# Shaping a nanobody against a cobalamin-binding protein

Our target is a cobalamin-binding protein, cobalamin being vitamin B12. The sequence we use may be just one domain of it.

Here is the target: MHIILTDQTGRRVSIPKKVERIVSLVPSLTELVVDLGLRTKIVGITKFCVHPEDLRQSTVIIGGTKNVRIDKIKSLAPDIIIANKEENTLQIVSQLEKIAPVWVTDIANERDNLITIADFGKIFNRQKEAADLVSRISLEQEKLSRIKTRFSSKKVLYLIWKNPYMAAGSGTYIAAMLRLNGFENYCANEMRYPEIDLDDINKNSSPDLIFLSSEPYPFKENDRRELEMLFPSTNVVLVDGEMFSWYGSRALKAISYFHNQAVELGSIQ

And here is our starting binder, a nanobody of 115 residues: QVQLVESGGALVQPGGSLRLSCAASGFDIEDYDVRWYRQAPGKEREWVAGMIIFLGVTSYEDSVKGRFTISRDDARNTVYLQMNSLKPEDTAVYYCNVVDGDDYWGQGTQVTVSS

The site is made of target loops. On one side are K47, F48 and the polar stretch from G64 to N67. On the other are I160 through M166, Y193 and P216 through K220, a region rich in aromatic rings and prolines. The nanobody meets this surface with its three binding loops, CDR1, CDR2 and CDR3, and part of its framework. We number sequentially along each chain, rather than by an antibody scheme.

Every structure here is a computational prediction, and every effect is calculated at the modelled interface rather than measured. We compare each mutant with the baseline, the best design up to that point.

## 1. R35→D

We begin in CDR1, where the binder's R35 lies against the target's Y217. The mutation trades a long, positive side chain for a short, negative one.

Predicted binding is essentially unchanged, and we keep the starting design. D35 has no consistent partner, while the binder's D31 now touches the target's G64 and hydrogen-bonds to its backbone. Either the Y217 contact is worth little, or these additions make up for it.

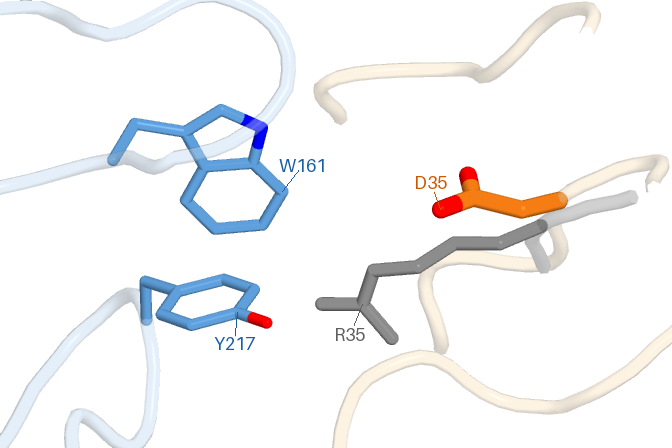
R35→D near the target's W161 and Y217, with the old side chain in gray, the new one in orange and target residues in blue. Only one of the repeated predictions is pictured each time, with dashes for its possible hydrogen bonds; some don't hold up in repeat predictions, and the text doesn't count them.

## 2. D33→S

Also in CDR1, the binder's D33 rests against the target's W161. Serine is smaller and has no charge.

This is a predicted gain, and the mutant becomes our baseline. S33 still touches W161, and the binder's framework adds hydrogen bonds to the target's N163, from Y37 and, to the N163 backbone, from W47. A carboxylate is costly to strip of water beside an aromatic ring, so a small neutral residue probably lets the surfaces settle together more easily.

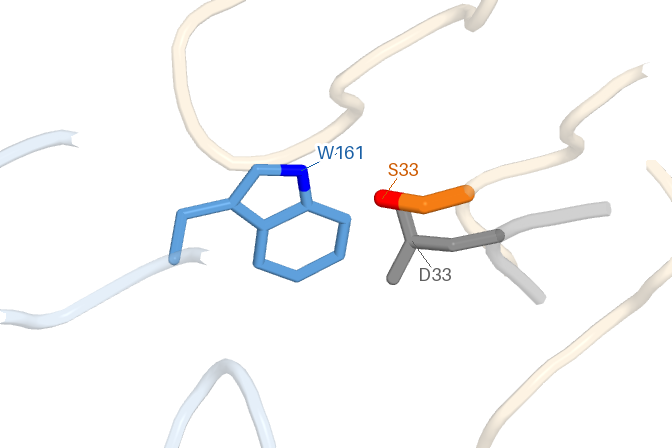
D33→S beside the target's W161.

## 3. L55→Y + G101→F

Now we introduce a pair of aromatic rings. The binder's L55, in CDR2, sits against the target's M166 and Y193, while G101, in CDR3, only grazes the target's P218 and K220.

Together they are predicted to weaken binding, so neither is kept. Y55 has the same partners as the leucine, and F101 finds no lasting contact. The binder's R35 and W47 lose their hydrogen bonds to the target backbone at K162 and N163. The added bulk may shift the binder, though we can't say which ring is responsible.

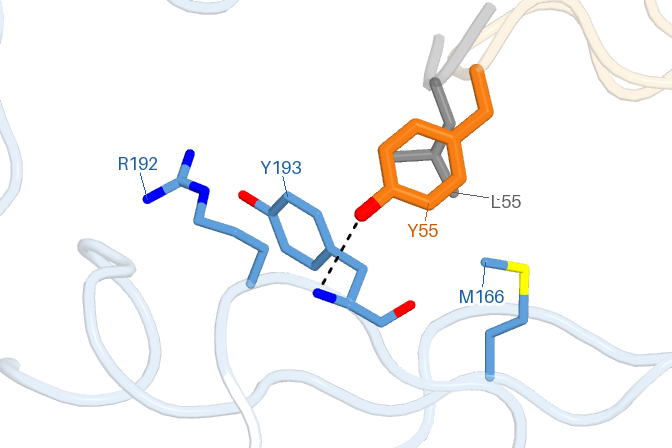
L55→Y with the target's M166, R192 and Y193.

## 4. V99→P

The binder's V99, in CDR3, touches the target's P218. Proline is similar in size but constrains the backbone.

The prediction shows neither gain nor loss, and valine stays. P99 lies against the target's W161 and Y217 instead, and the binder's E30 picks up a salt bridge with the target's R69. It seems either compact, nonpolar residue can find a place among these rings.

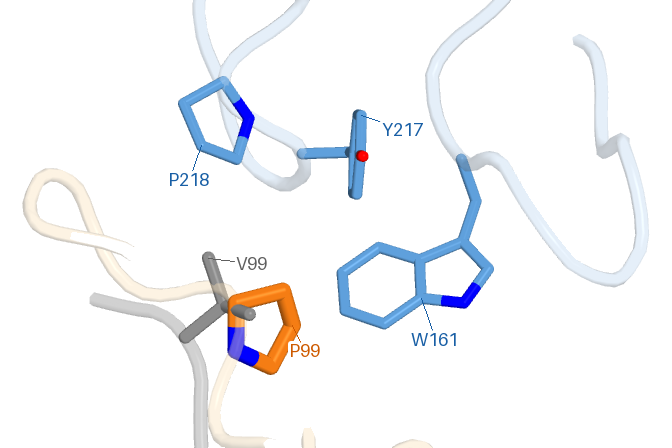
V99→P among the target's W161, Y217 and P218.

## 5. E30→S

Back in CDR1, the binder's E30 leans on the target's N67 and forms a backbone hydrogen bond with it.

With serine here, predicted binding holds level, and the baseline stands. S30 hydrogen-bonds to N67, and so now does the binder's D28. Since N67 remains engaged, glutamate's length and charge appear dispensable.

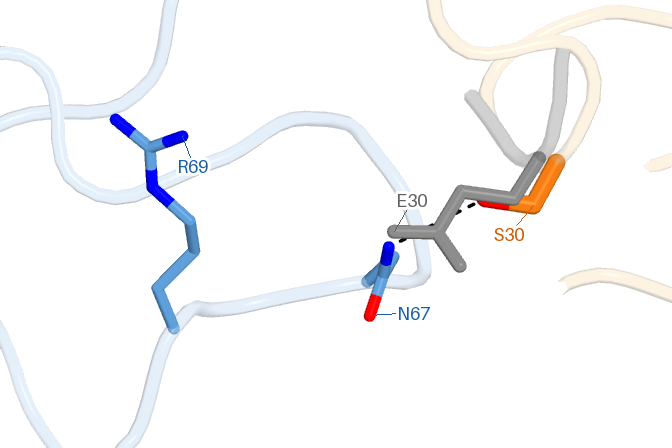
E30→S near the target's N67 and R69.

## 6. I52→F

In CDR2, the binder's I52 lies against the target's W161. Phenylalanine keeps the position hydrophobic and enlarges it.

The result is a large predicted loss, and we keep isoleucine. Yet F52 reaches more of the target, touching I160, M166 and P216 as well as W161. The contacts alone don't explain this. Perhaps the rigid ring crowds a space that isoleucine already fills well. Notice that touching more residues needn't mean fitting better.

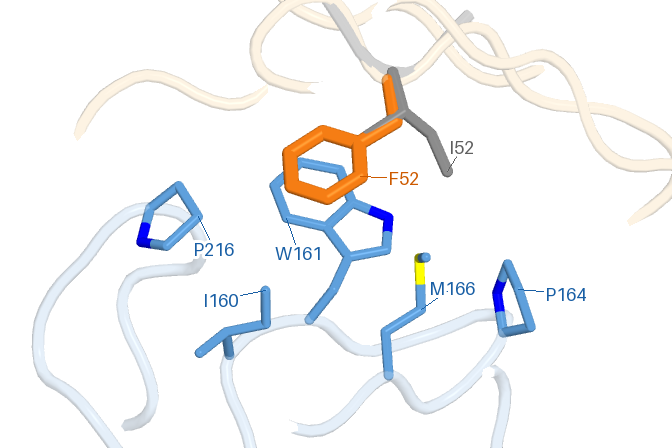
I52→F with the target's I160, W161, P164, M166 and P216.

## 7. I29→V + G101→K

The binder's I29, in CDR1, has no regular contact with the target, and G101, as we saw, just skims the target's P218 and K220.

This pair is predicted to strengthen binding, and both mutations join the baseline. V29 remains out of contact, while K101 makes a backbone hydrogen bond with K220. The gain comes even though the binder's W47 loses its hydrogen bond to the target's N163, and its I53 leaves the target's K66. The new bond may anchor CDR3, but valine could also help by adjusting CDR1, so the credit belongs to the pair.

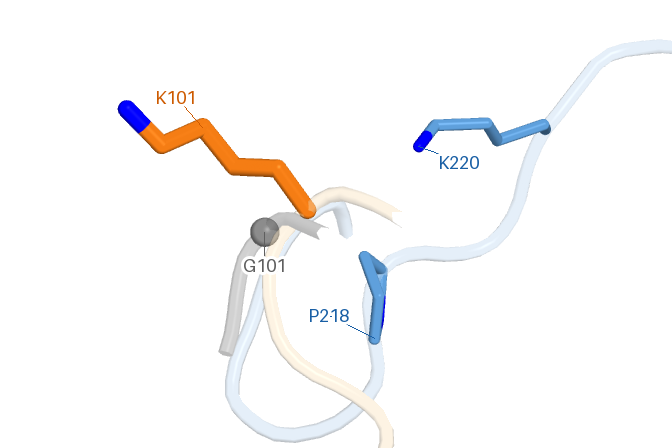
G101→K beside the target's P218 and K220.

## 8. S33→K

We return to the binder's S33, which sits against the target's W161, and give it a long, positive side chain.

Predicted binding weakens sharply, so serine stays. K33 touches W161 and the target's P216, and hydrogen-bonds to the P216 backbone. The binder's D100 also gains a backbone hydrogen bond with the target's K220, but its Y32 comes away from the target's F48. Both aspartate and lysine fare worse here than serine, which suggests that this spot suits a small residue with no charge of either sign.

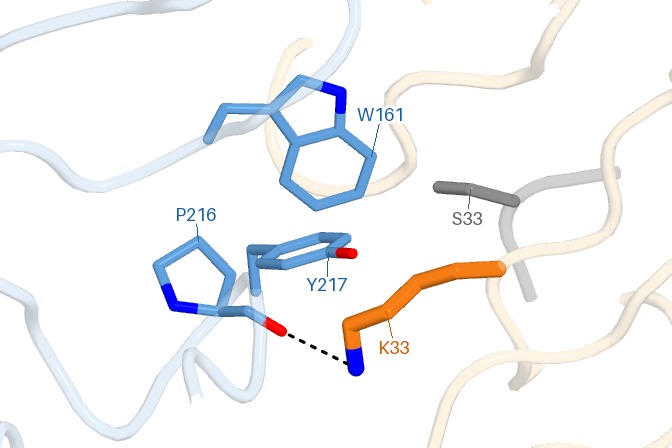
S33→K with the target's W161, P216 and Y217.

## 9. D28→E

The binder's D28, in CDR1, forms salt bridges with the target's K47 and R69. Glutamate carries the same charge one carbon farther out.

This makes no real difference to predicted binding, and we retain aspartate. E28 keeps the bridge to K47 and drops the one to R69. Either acid seems to serve, and the R69 pairing probably contributes little.

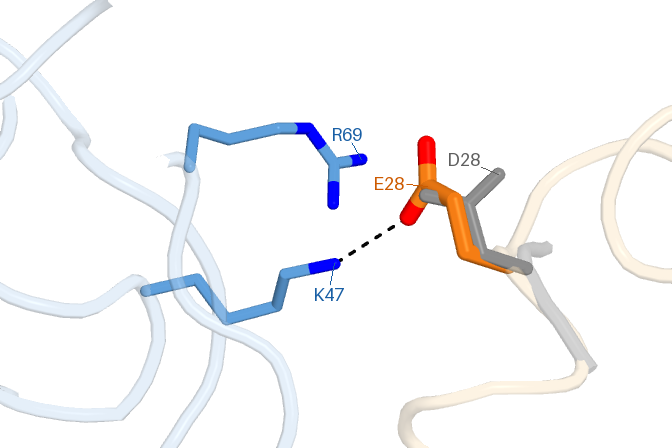
D28→E near the target's K47 and R69.

## 10. V57→S

The binder's V57 belongs to CDR2 but makes no persistent contact with the target. Serine makes the position polar.

The mutant is predicted to bind about as well as the baseline, which we leave as it is. S57 doesn't engage the target either, so presumably the interface hardly feels the swap.

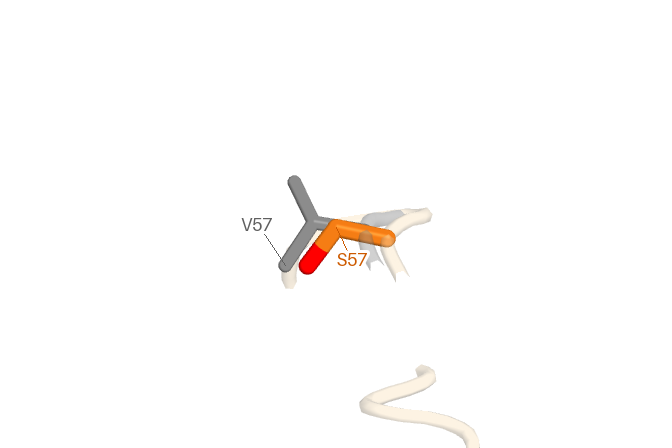
V57→S, with no target residue close enough to be drawn.

## 11. D100→T

In CDR3, the binder's D100 only brushes the target's P218. Threonine removes its charge and adds a branch near the backbone.

We get a predicted gain, and carry threonine forward. T100 is just as marginal a contact for P218, but its neighbour V99 now reaches the target's W161. The benefit is likely indirect: threonine may favor a loop shape that brings valine onto the ring, and shedding a charge near this nonpolar patch may help too.

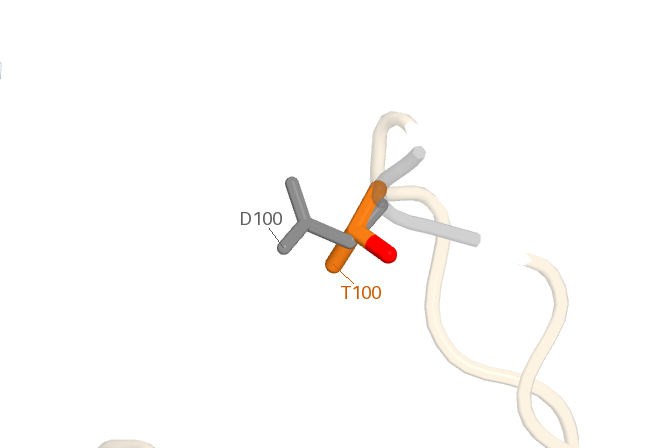
D100→T, with no target residue near enough to be shown.

## 12. Y32→P

The binder's Y32, in CDR1, rests its ring against the target's F48. We replace it with proline.

The predicted loss is large, and tyrosine stays. P32 has no stable contact with the target, and the binder's E30 loses its backbone hydrogen bond with the target's N67. Proline removes an aromatic partner and also restricts the backbone, so the damage may come from both lost packing and a distorted loop.

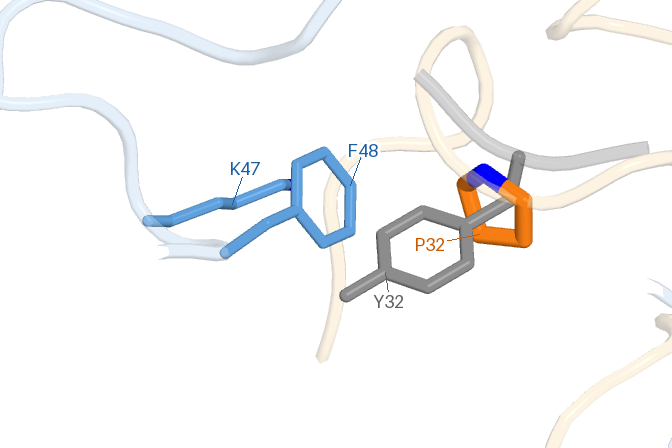
Y32→P near the target's K47 and F48.

## 13. E30→R + S59→R

Here we add a pair of arginines. The binder's E30 has its contact and backbone hydrogen bond with the target's N67, and S59, in CDR2, touches the target's P164.

Predicted binding comes out about even, and we take neither mutation. R30 still touches N67 but lacks the hydrogen bond, and the binder's D28 loses its salt bridge with the target's K47. R59 stays on P164 and adds a salt bridge to the target's E195. These changes may cancel, or each may simply matter little.

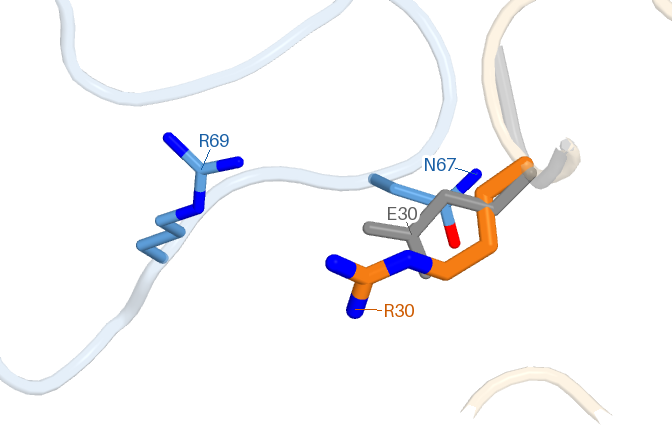
E30→R near the target's N67 and R69.

## 14. E30→M + F54→I

This mutant changes the binder's E30, at the target's N67, along with F54, whose ring extends from CDR2 to the target's I160, W161 and P216.

The combination gives a predicted loss and is dropped. M30 preserves both the contact and the backbone hydrogen bond with N67, whereas I54 touches only P216. Given how tolerant position 30 has looked, the missing ring is the likelier cause, although we haven't tested that mutation alone.

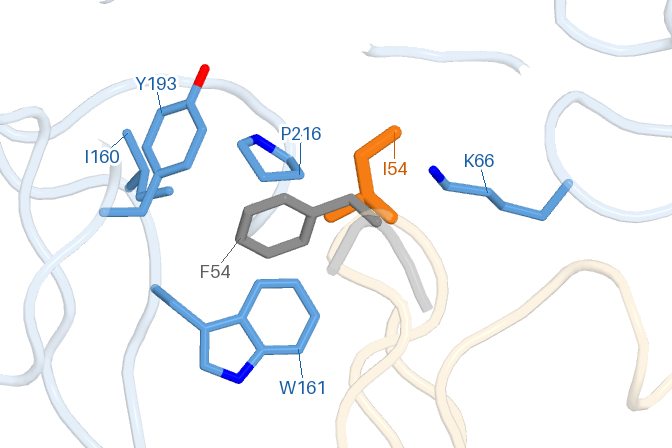
F54→I with the target's K66, I160, W161, Y193 and P216.

## 15. L55→M

The binder's L55 lies against the target's M166 and Y193. Methionine is about as large, but unbranched and more flexible.

Binding is predicted to stay much the same, so leucine remains. M55 meets both partners, which suggests that a medium-sized hydrophobic side chain is enough here.

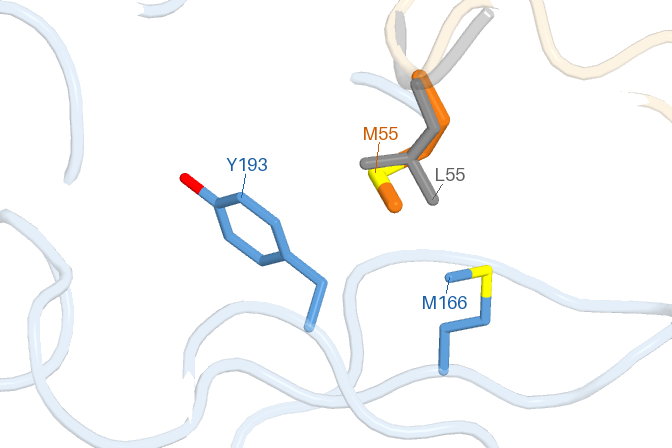
L55→M against the target's M166 and Y193.

## The design we arrive at

Our best design is mutant 11, which carries I29→V + D33→S + D100→T + G101→K. It shows a large predicted gain over the start, and its interface is modelled with confidence.

Here is its sequence: QVQLVESGGALVQPGGSLRLSCAASGFDVEDYSVRWYRQAPGKEREWVAGMIIFLGVTSYEDSVKGRFTISRDDARNTVYLQMNSLKPEDTAVYYCNVVTKDDYWGQGTQVTVSS

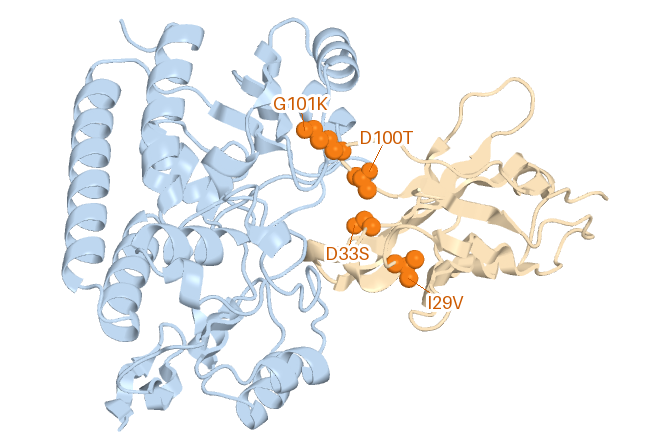
The whole final complex, with the target in pale blue, the binder in pale orange and the side chains that differ from the start as orange spheres.

So what does this target want? The predictions favor a close, uncharged fit around the target's W161. On the binder, that means a small neutral residue at 33, isoleucine at 52, probably an aromatic ring at 54, and valine or proline at 99. Leucine or methionine at 55 covers the target's M166 and Y193.

Around that centre, the favored design keeps the binder's Y32 against the target's F48, with acids at 28 and 31 facing the target's K47. The binder's R35, Y37 and W47 meet the target's K162 to P164, though R35 appears replaceable. In CDR3, the predictions prefer threonine to aspartate at 100, and favor lysine at 101, with its backbone hydrogen bond to the target's K220, in combination with valine at 29. Binder positions 30 and 57 look forgiving.

They argue against a charge at 33, phenylalanine at 52, proline at 32, and the pairing of aromatic rings at 55 and 101. Above all, they favor side chains that fit the space around W161 over larger ones that merely touch more of the target.